User: Which surface of the target does this binder cover? The target is the phage XkdN-like tail assembly chaperone protein (TAC) from Bacillota, with this sequence: MKMDTKQTKETPKKVTLKELIARKHEIEDQKNAKKDLYIKSLDGVITVEKPSRELCIDAMDMGAADGDKYLVYSCVIEPNLKDTELQKAYGCAEPMDIVEKIFESGEITQIAKACVFLAGYGDSVKMVDDIKN
The starting binder is an antibody Fv, heavy chain then light chain: VH: DVQLQESGPSLVKPSQTLSLTCSVTGDSITSSHWSWIRKFPGNRLEYMGFVTKDGLTLYNPSLKSRISITRDTSKNQYYLDLNSVTTEDTATYYCANRGGLYWGQGTLVTVSA VL: DIVLTQSPATLSVTPGNSVSLSCRASQSVYTYLHWYQQKSHESPRLLIKYVSTLLSGIPSRFSGSGSGTDFTLSINSVETEDFGMYFCQQLGGSPFTFGGGTKLEIK

The predicted pose of the binder on its target:
Amino acid sequence: MKMDTKQTKETPKKVTLKELIARKHEIEDQKNAKKDLYIKSLDGVITVEKPSRELCIDAMDMGAADGDKYLVYSCVIEPNLKDTELQKAYGCAEPMDIVEKIFESGEITQIAKACVFLAGYGDSVKMVDDIKN
Amino acid sequence: DVQLQESGPSLVKPSQTLSLTCSVTGDSITSSHWSWIRKFPGNRLEYMGFVTKDGLTLYNPSLKSRISITRDTSKNQYYLDLNSVTTEDTATYYCANRGGLYWGQGTLVTVSA
Amino acid sequence: DIVLTQSPATLSVTPGNSVSLSCRASQSVYTYLHWYQQKSHESPRLLIKYVSTLLSGIPSRFSGSGSGTDFTLSINSVETEDFGMYFCQQLGGSPFTFGGGTKLEIK
Repeated sequence: MKMDTKQTKETPKKVTLKELIARKHEIEDQKNAKKDLYIKSLDGVITVEKPSRELCIDAMDMGAADGDKYLVYSCVIEPNLKDTELQKAYGCAEPMDIVEKIFESGEITQIAKACVFLAGYGDSVKMVDDIKN
Repeated sequence: DVQLQESGPSLVKPSQTLSLTCSVTGDSITSSHWSWIRKFPGNRLEYMGFVTKDGLTLYNPSLKSRISITRDTSKNQYYLDLNSVTTEDTATYYCANRGGLYWGQGTLVTVSA
Repeated sequence: DIVLTQSPATLSVTPGNSVSLSCRASQSVYTYLHWYQQKSHESPRLLIKYVSTLLSGIPSRFSGSGSGTDFTLSINSVETEDFGMYFCQQLGGSPFTFGGGTKLEIK
């Protein structure tokens, strides 16, 4: 259910210590966030989990294409891409081959992007001046 | 201070398996991704493949039927096996971390009858 | 595979002069490009990562620029220690590939 909010943009309210204490459980739950992604080529939904900072750095170290594959392999939790019967069924010589066997190359990039956005990379932080339009 | 050292035979016969060891000191091999790169006569460099810190491997497709990269975390070593070599596999072989900051000295392997 | 074409193949320069080395990719590698130096009988040495980030301990006379398919390594006031081979490496596609190299030699 989408919450219907007013179109008028108020100055964002300052976060207070009292608010952080009151929202402790909510904030802790956000750190374990998962997200469902619709995959067109599969006409179905997969579930990804938030990558750790270490995983994001490791993926960057692998270069663009291999890093995306590593993120997808590591972050997709449903279906379980690490299942050895699945990998055998697709003729994977190495475990991460499964990513290219199942997903289109553009989907791999978009899934990896979704994973890093779930971890807060992208437009999660803006200067207050930039919000007004 | 991270150091890498290649070891293995300098001469291999065609059709045999080329086997090399990279010994890593100054850090655990489970802390980084580790690669094999080779340099052919004429200064052409080829990225062969790597093993991730959690033991997964990715290989250059041109070598995928012949290459194996493995590791032994208790010895802090990782390995290259290249099967069915030909004279075209003659090169200087380097171990390196994936990011390219640390390289071994390189070892020349000649494939000759 | 993404092909990296380096030019010129050989560049002769008098120490003290400045040079630019070109690397051109067959398709966009965005900013995923590294530069290495390799002197005779030595291992490659990473100079610059991600186009323009200079590694610690590399002299400030080295700099890099470019994006997409066209990249440049610049050396201001070449010193005698700078002679050797220079390679670009792309990390945008899989597998990683290297350019054919530029030999920087004394004129």

Expert: It covers a mostly helical face. One stretch runs from Glu54 to Tyr73, and a second, around Glu94 to Met96, sits beside it. The surface mixes acidic residues (Asp58, Asp61, Asp66) with greasy or small ones (Met62, Gly63, Ala64, Ala65, Met96), plus Tyr70 and Tyr73. The heavy chain spans most of it, while the light chain sits over Gly63 to Asp66. I'll mark binder residues H: or L:, numbered straight along each chain; residues without a prefix are the target's. The structures and the binding outcomes here all come from computation, not from experiment.

User: The first candidate pairs histidine H:33 to isoleucine with glycine H:99 to lysine. The histidine lies against Asp58 and Met62, and the glycine only grazes Asp61. Tell me plainly whether the pair helps or harms predicted binding.

Expert: Helps, by a plain margin in the prediction. H:Ile33 stays against Asp58 and Met62, while H:Lys99 now lies along Asp61 and forms a salt bridge with it. The new charge pairing is a likely contributor, but the two swaps came together, so neither can claim the gain. Both carry forward into the working design.

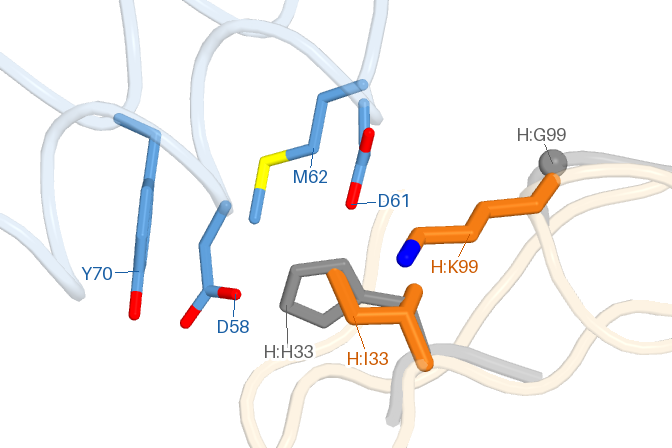
Histidine H:33 to isoleucine and glycine H:99 to lysine, near Asp58, Asp61, Met62 and Tyr70, with the old side chains gray, the new ones orange and the target's residues blue. These views use one predicted model apiece and draw its polar contacts as dashes; the text follows the consensus of the predictions, so the two can differ.

User: Next is glycine L:92 to asparagine, in the light chain's third loop. That glycine makes only slight contact with Ala64 and Ala65. Does the variant retain less predicted affinity for the target than the working design?

Expert: Yes, far less is predicted. The model no longer settles on a trustworthy placement for the binder, so there are no new contacts to read. A plausible reason is that asparagine brings a polar side chain to a spot facing two small, apolar alanines. The glycine stays.

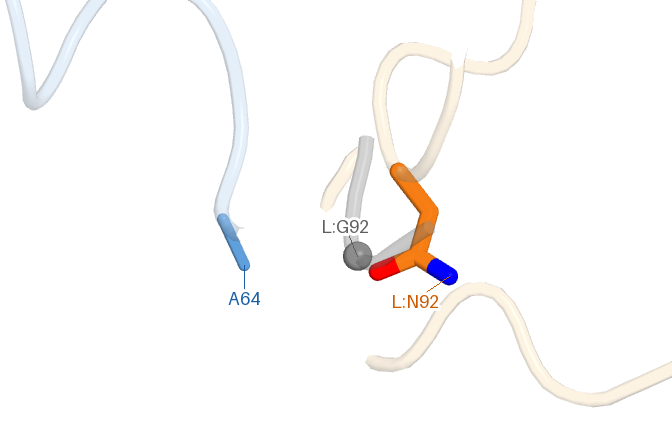
Glycine L:92 to asparagine, beside Ala64.

User: This candidate makes two light-chain swaps: tyrosine L:32 to valine and leucine L:91 to alanine. The tyrosine rests on Ala64, and the leucine shares a backbone-to-backbone hydrogen bond with the same residue. I'm worried this might wreck predicted binding. Should I be?

Expert: No, predicted binding is left about where it was. L:Val32 has no steady contact with the target, but L:Ala91 keeps the hydrogen bond to Ala64. That bond runs through the backbone, so trimming the side chain need not break it, which may be why so little changes. The working design keeps its tyrosine and leucine.

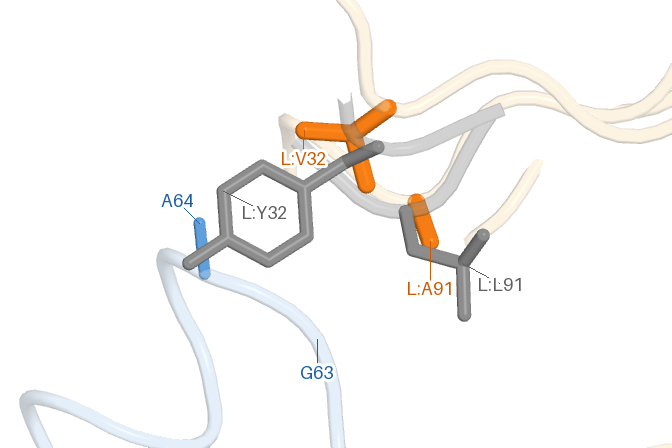
Leucine L:91 to alanine and tyrosine L:32 to valine, near Gly63 and Ala64.

User: What about glycine L:92 to glutamate together with glycine L:93 to lysine? Both glycines make light contact at most, the first with Ala64 and Ala65, the second with Ala65. If I introduce the pair, does predicted binding go down?

Expert: Yes, it is expected to drop a long way. Neither new side chain can be placed reliably against the target. Two charged groups over small, apolar residues look like a poor match, though the pair can't show which one does the damage. Both glycines remain.

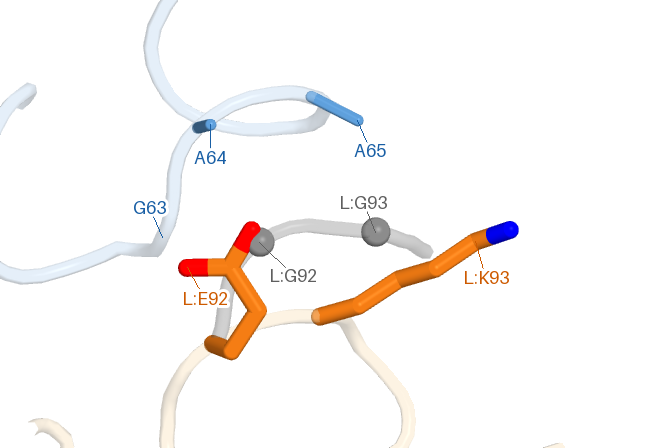
Glycine L:92 to glutamate and glycine L:93 to lysine, near Gly63, Ala64 and Ala65.

User: Over to the heavy chain's second loop: leucine H:56 to phenylalanine. The leucine nestles against Tyr73, Pro95 and Met96. Tell me plainly, does this help or harm predicted binding?

Expert: Harms, and severely, according to the prediction. The modelled complex loses its dependable arrangement, so no replacement contacts can be described. The swap stands alone, so the loss belongs to this position. Phenylalanine is just as greasy but bulkier, which suggests the space beside Tyr73 and Pro95 is limited. Leucine stays.

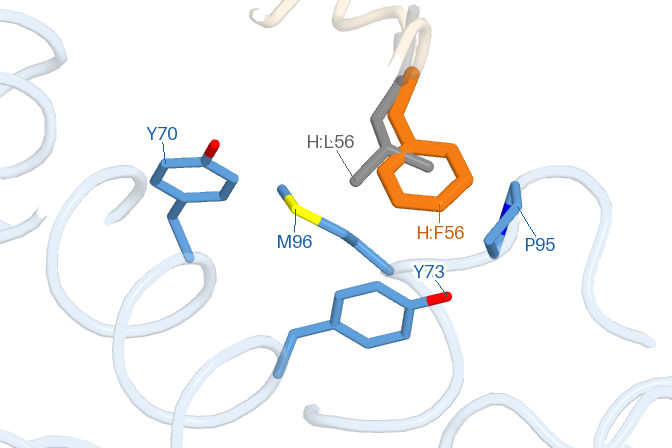
Leucine H:56 to phenylalanine, near Tyr70, Tyr73, Pro95 and Met96.

User: Now threonine H:57 to valine, combined with glycine L:92 to tyrosine. The threonine hydrogen-bonds to Glu94, and the glycine brushes Ala64 and Ala65. Does this variant retain less predicted affinity than the working design?

Expert: No, it is predicted to hold far more. H:Val57 gives up the hydrogen bond but still lies against Glu94. L:Tyr92 covers Ala64 and makes a backbone-to-backbone hydrogen bond with Ala65. Elsewhere, L:Tyr50 loses its hydrogen bond to the backbone of Met60. The broad aromatic ring over Ala64 may account for part of the gain, but the paired swaps can't be separated. Both join the working design.

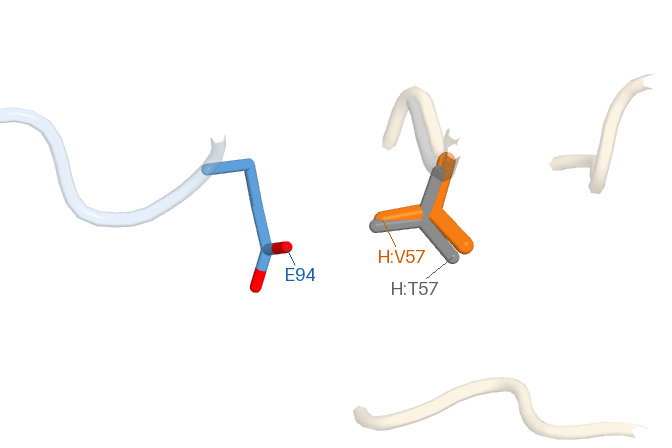
Threonine H:57 to valine, beside Glu94.

User: From there, consider serine L:94 to arginine with phenylalanine L:96 to serine. The old serine hydrogen-bonds to Asp66, and the phenylalanine sits on Met62 and Gly63. I'm worried this could wreck predicted binding. Should I be?

Expert: No, the prediction puts it about level. L:Arg94 forms salt bridges with Asp66 and Glu100, though it also sits near the like charge of Lys69. L:Ser96 has no steady contact, and L:Tyr50 regains its bond to the Met60 backbone. Gains and losses may simply offset each other. Neither swap is carried forward.

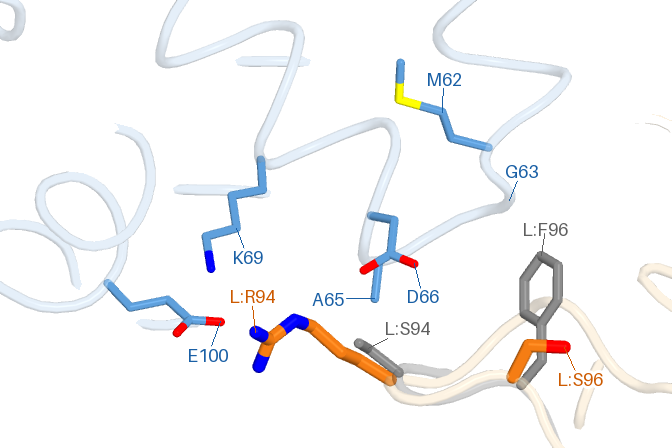
Serine L:94 to arginine and phenylalanine L:96 to serine, near Met62, Gly63, Ala65, Asp66, Lys69 and Glu100.

User: Glycine L:93 to proline is a single swap, and the glycine has just a faint contact with Ala65. If I introduce it, does predicted binding go down?

Expert: Yes, it falls sharply in the prediction. L:Pro93 has the same faint contact with Ala65, so the changes lie elsewhere: H:Arg98 loses its salt bridge with Asp66 and bonds to the backbone of Asp61 instead, and L:Leu91 comes away from Gly63. Proline is much more rigid than glycine, so it may disturb the loop's shape. The glycine is kept.

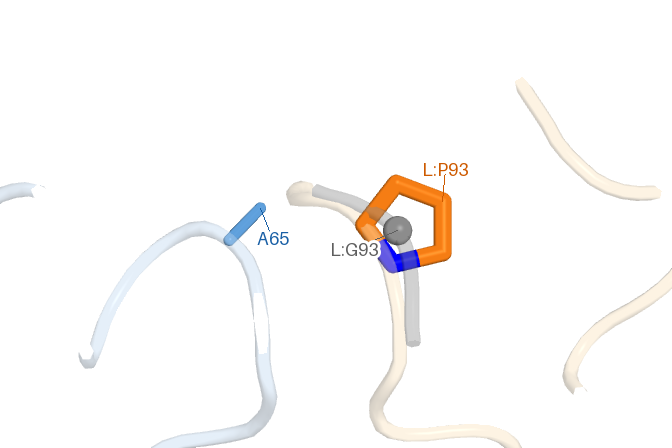
Glycine L:93 to proline, beside Ala65.

User: Back to H:56, this time leucine to valine. In the working design that leucine touches Tyr70, Tyr73, Pro95 and Met96. Does it help or harm predicted binding?

Expert: Harms, again by a wide margin in the prediction, and again without a pose worth reading. Valine is apolar but shorter than leucine, so it may not fill the space. With the phenylalanine result, this suggests that greasiness alone isn't enough here and size matters in both directions. Leucine remains.

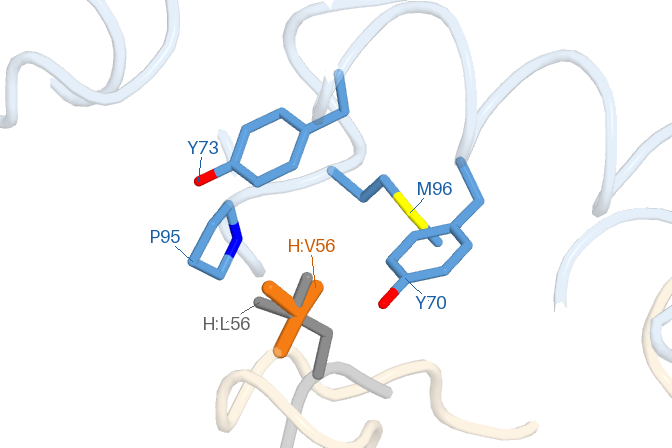
Leucine H:56 to valine, near Tyr70, Tyr73, Pro95 and Met96.

User: Next, lysine H:53 to serine alongside leucine L:91 to lysine. The old lysine lies on Asp58 and forms a salt bridge with it. The leucine leans on Gly63 and keeps its backbone bond to Ala64. Does this variant retain less predicted affinity than the working design?

Expert: Yes, much less is predicted, and the model can't place either new residue with confidence. Serine has no charge to offer Asp58, so a lost salt bridge is one likely cause. The new lysine at L:91 could also contribute, and the pair doesn't settle it. Neither swap is adopted.

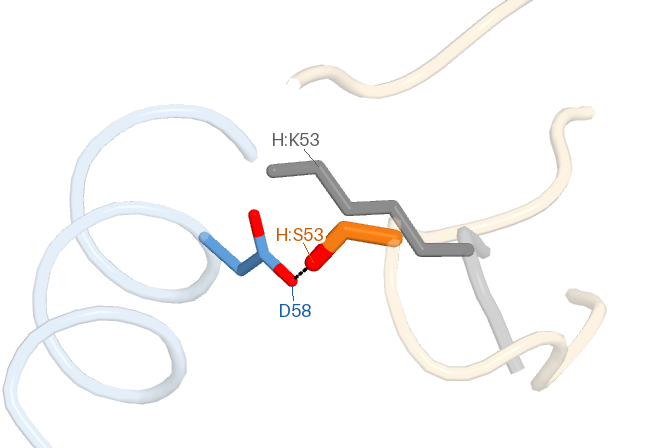
Lysine H:53 to serine, beside Asp58.

User: How about phenylalanine H:50 to serine? The phenylalanine sits against Met62 and Asp66. Such a large side chain makes me worry for predicted binding. Should I?

Expert: No, it seems to leave predicted binding alone. H:Ser50 has no steady contact with the target, so a sizeable contact disappears at little apparent cost. Perhaps that is because Met62 has other binder neighbors, including H:Ile33 and H:Arg98. The working design keeps phenylalanine.

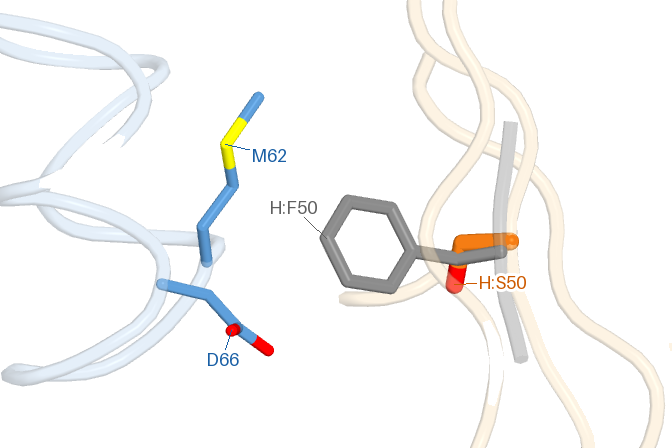
Phenylalanine H:50 to serine, near Met62 and Asp66.

User: And threonine L:31 to asparagine? The threonine has no steady contact with the target. If I introduce the swap, does predicted binding go down?

Expert: No, it is expected to hold steady. L:Asn31 doesn't make a lasting contact either. One polar residue replaces another away from the interface, so a flat result is unsurprising. Threonine stays.

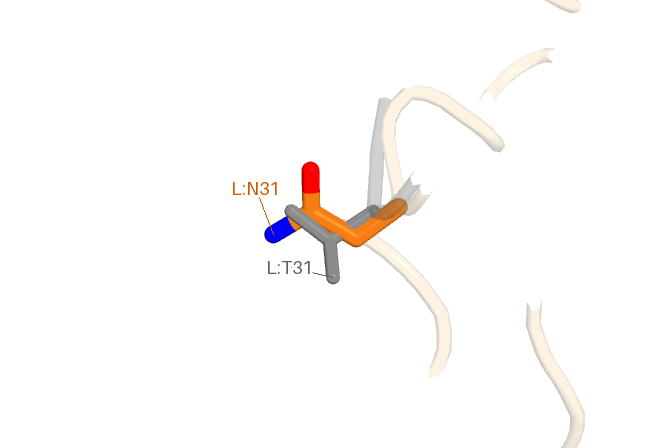
Threonine L:31 to asparagine, with no target residue close enough to be drawn.

User: Then aspartate H:54 to tryptophan with lysine H:99 to histidine. The aspartate hydrogen-bonds to Tyr70, and the lysine holds its salt bridge with Asp61. Does the pair help or harm predicted binding?

Expert: Harms, heavily, in the prediction. No reliable arrangement emerges for either new residue. Tryptophan is far larger than aspartate and lacks its charge, while histidine is a weaker positive partner for Asp61 than lysine. Either could matter, and the result doesn't divide the blame. Both original residues stay.

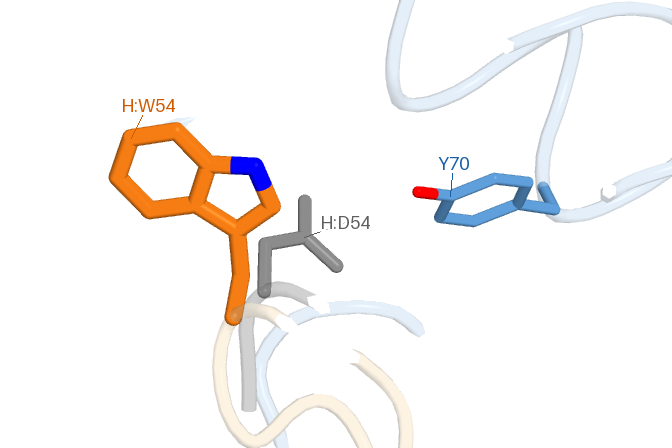
Aspartate H:54 to tryptophan, laid onto the earlier design's pose, beside Tyr70.

User: Phenylalanine L:96 to valine, on its own. The phenylalanine rests on Met62 and Gly63. Does this variant retain less predicted affinity than the working design?

Expert: No, it is predicted to hold more, by a plain margin. Yet L:Val96 has only a passing contact with Asp66. L:Tyr32 now also reaches Gly63, while H:Lys64 loses a salt bridge with Asp97. On balance, these contacts don't explain the improvement. Valine enters the working design.

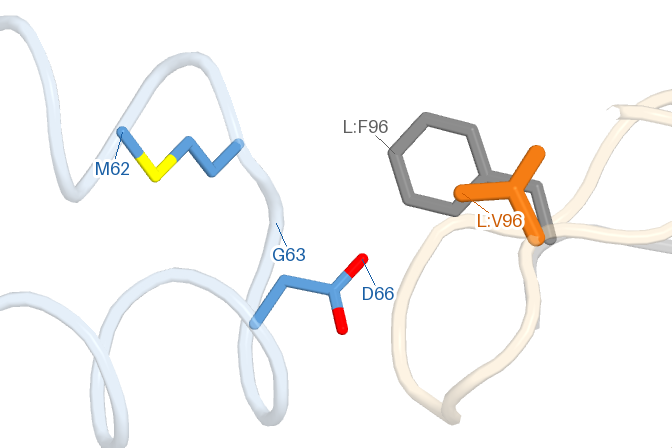
Phenylalanine L:96 to valine, near Met62, Gly63 and Asp66.

User: Now leucine H:58 to proline. The leucine spreads across Asp66, Lys69 and Met96. I'm worried it might wreck predicted binding. Should I be?

Expert: Yes, binding is predicted to worsen, plainly though not drastically. H:Pro58 stays against Met96 but loses Asp66 and Lys69. Proline's compact, rigid ring probably can't cover the same area as leucine's flexible side chain. Leucine is retained.

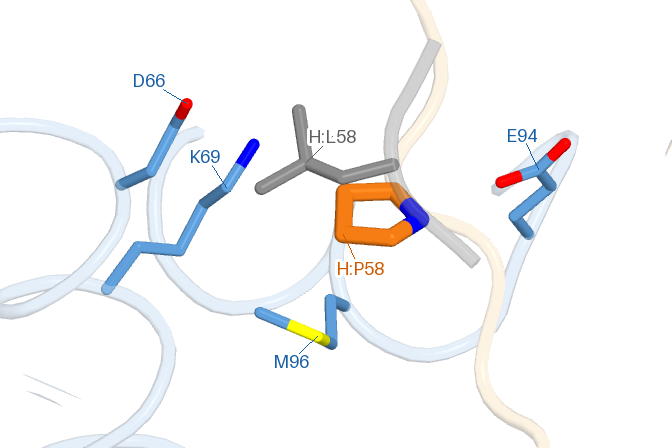
Leucine H:58 to proline, near Asp66, Lys69, Glu94 and Met96.

User: So where does that leave the design?

Expert: The overall best carries five swaps: H:Ile33, H:Val57, H:Lys99, L:Tyr92 and L:Val96. It is predicted to bind far better than the start, in a pose modelled with confidence. Its sequence, heavy chain then light chain: VH: DVQLQESGPSLVKPSQTLSLTCSVTGDSITSSIWSWIRKFPGNRLEYMGFVTKDGLVLYNPSLKSRISITRDTSKNQYYLDLNSVTTEDTATYYCANRKGLYWGQGTLVTVSA VL: DIVLTQSPATLSVTPGNSVSLSCRASQSVYTYLHWYQQKSHESPRLLIKYVSTLLSGIPSRFSGSGSGTDFTLSINSVETEDFGMYFCQQLYGSPVTFGGGTKLEIK

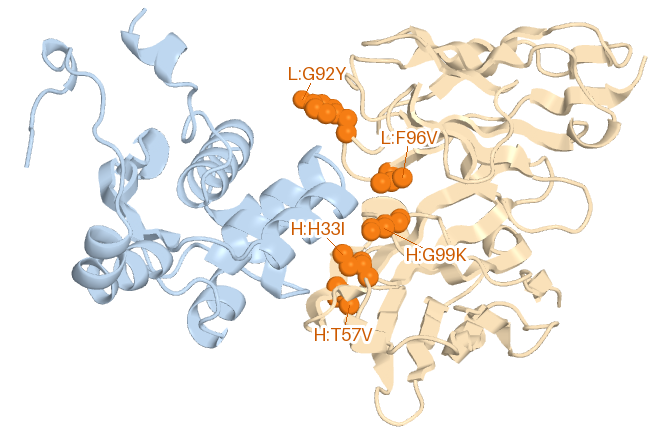
The whole final complex, with the target pale blue, the binder pale orange and the side chains that differ from the start shown as orange spheres.

User: What does this target want from a binder, then?

Expert: The predictions favor a close apolar fit at one end and positive charge facing the acidic residues. H:56 is the strictest position: leucine beside Tyr70, Tyr73, Pro95 and Met96, since both a bulkier and a shorter apolar residue fail there. Leucine also suits H:58, where proline loses ground.

For charge, lysine at H:53 faces Glu54 and Asp58, lysine at H:99 faces Asp61, and H:Arg98, never swapped itself, pairs with Asp66. Support for the two lysines comes only from combined swaps, as does the case for keeping aspartate at H:54 near Tyr70.

Over Ala64 and Ala65, L:92 seems to want an aromatic residue. Asparagine fails there alone and glutamate fails in a pair, while tyrosine arrived in a much better pair with H:Val57. At L:93, keep glycine and avoid proline. Valine is favored over phenylalanine at L:96, for reasons the contacts leave open.

H:50 and L:31 tolerate the single swaps tried, so they look like poor places to seek large gains. Above all, avoid judging a swap by its contact alone: H:50 loses one at little predicted cost, and L:96 improves while giving one up.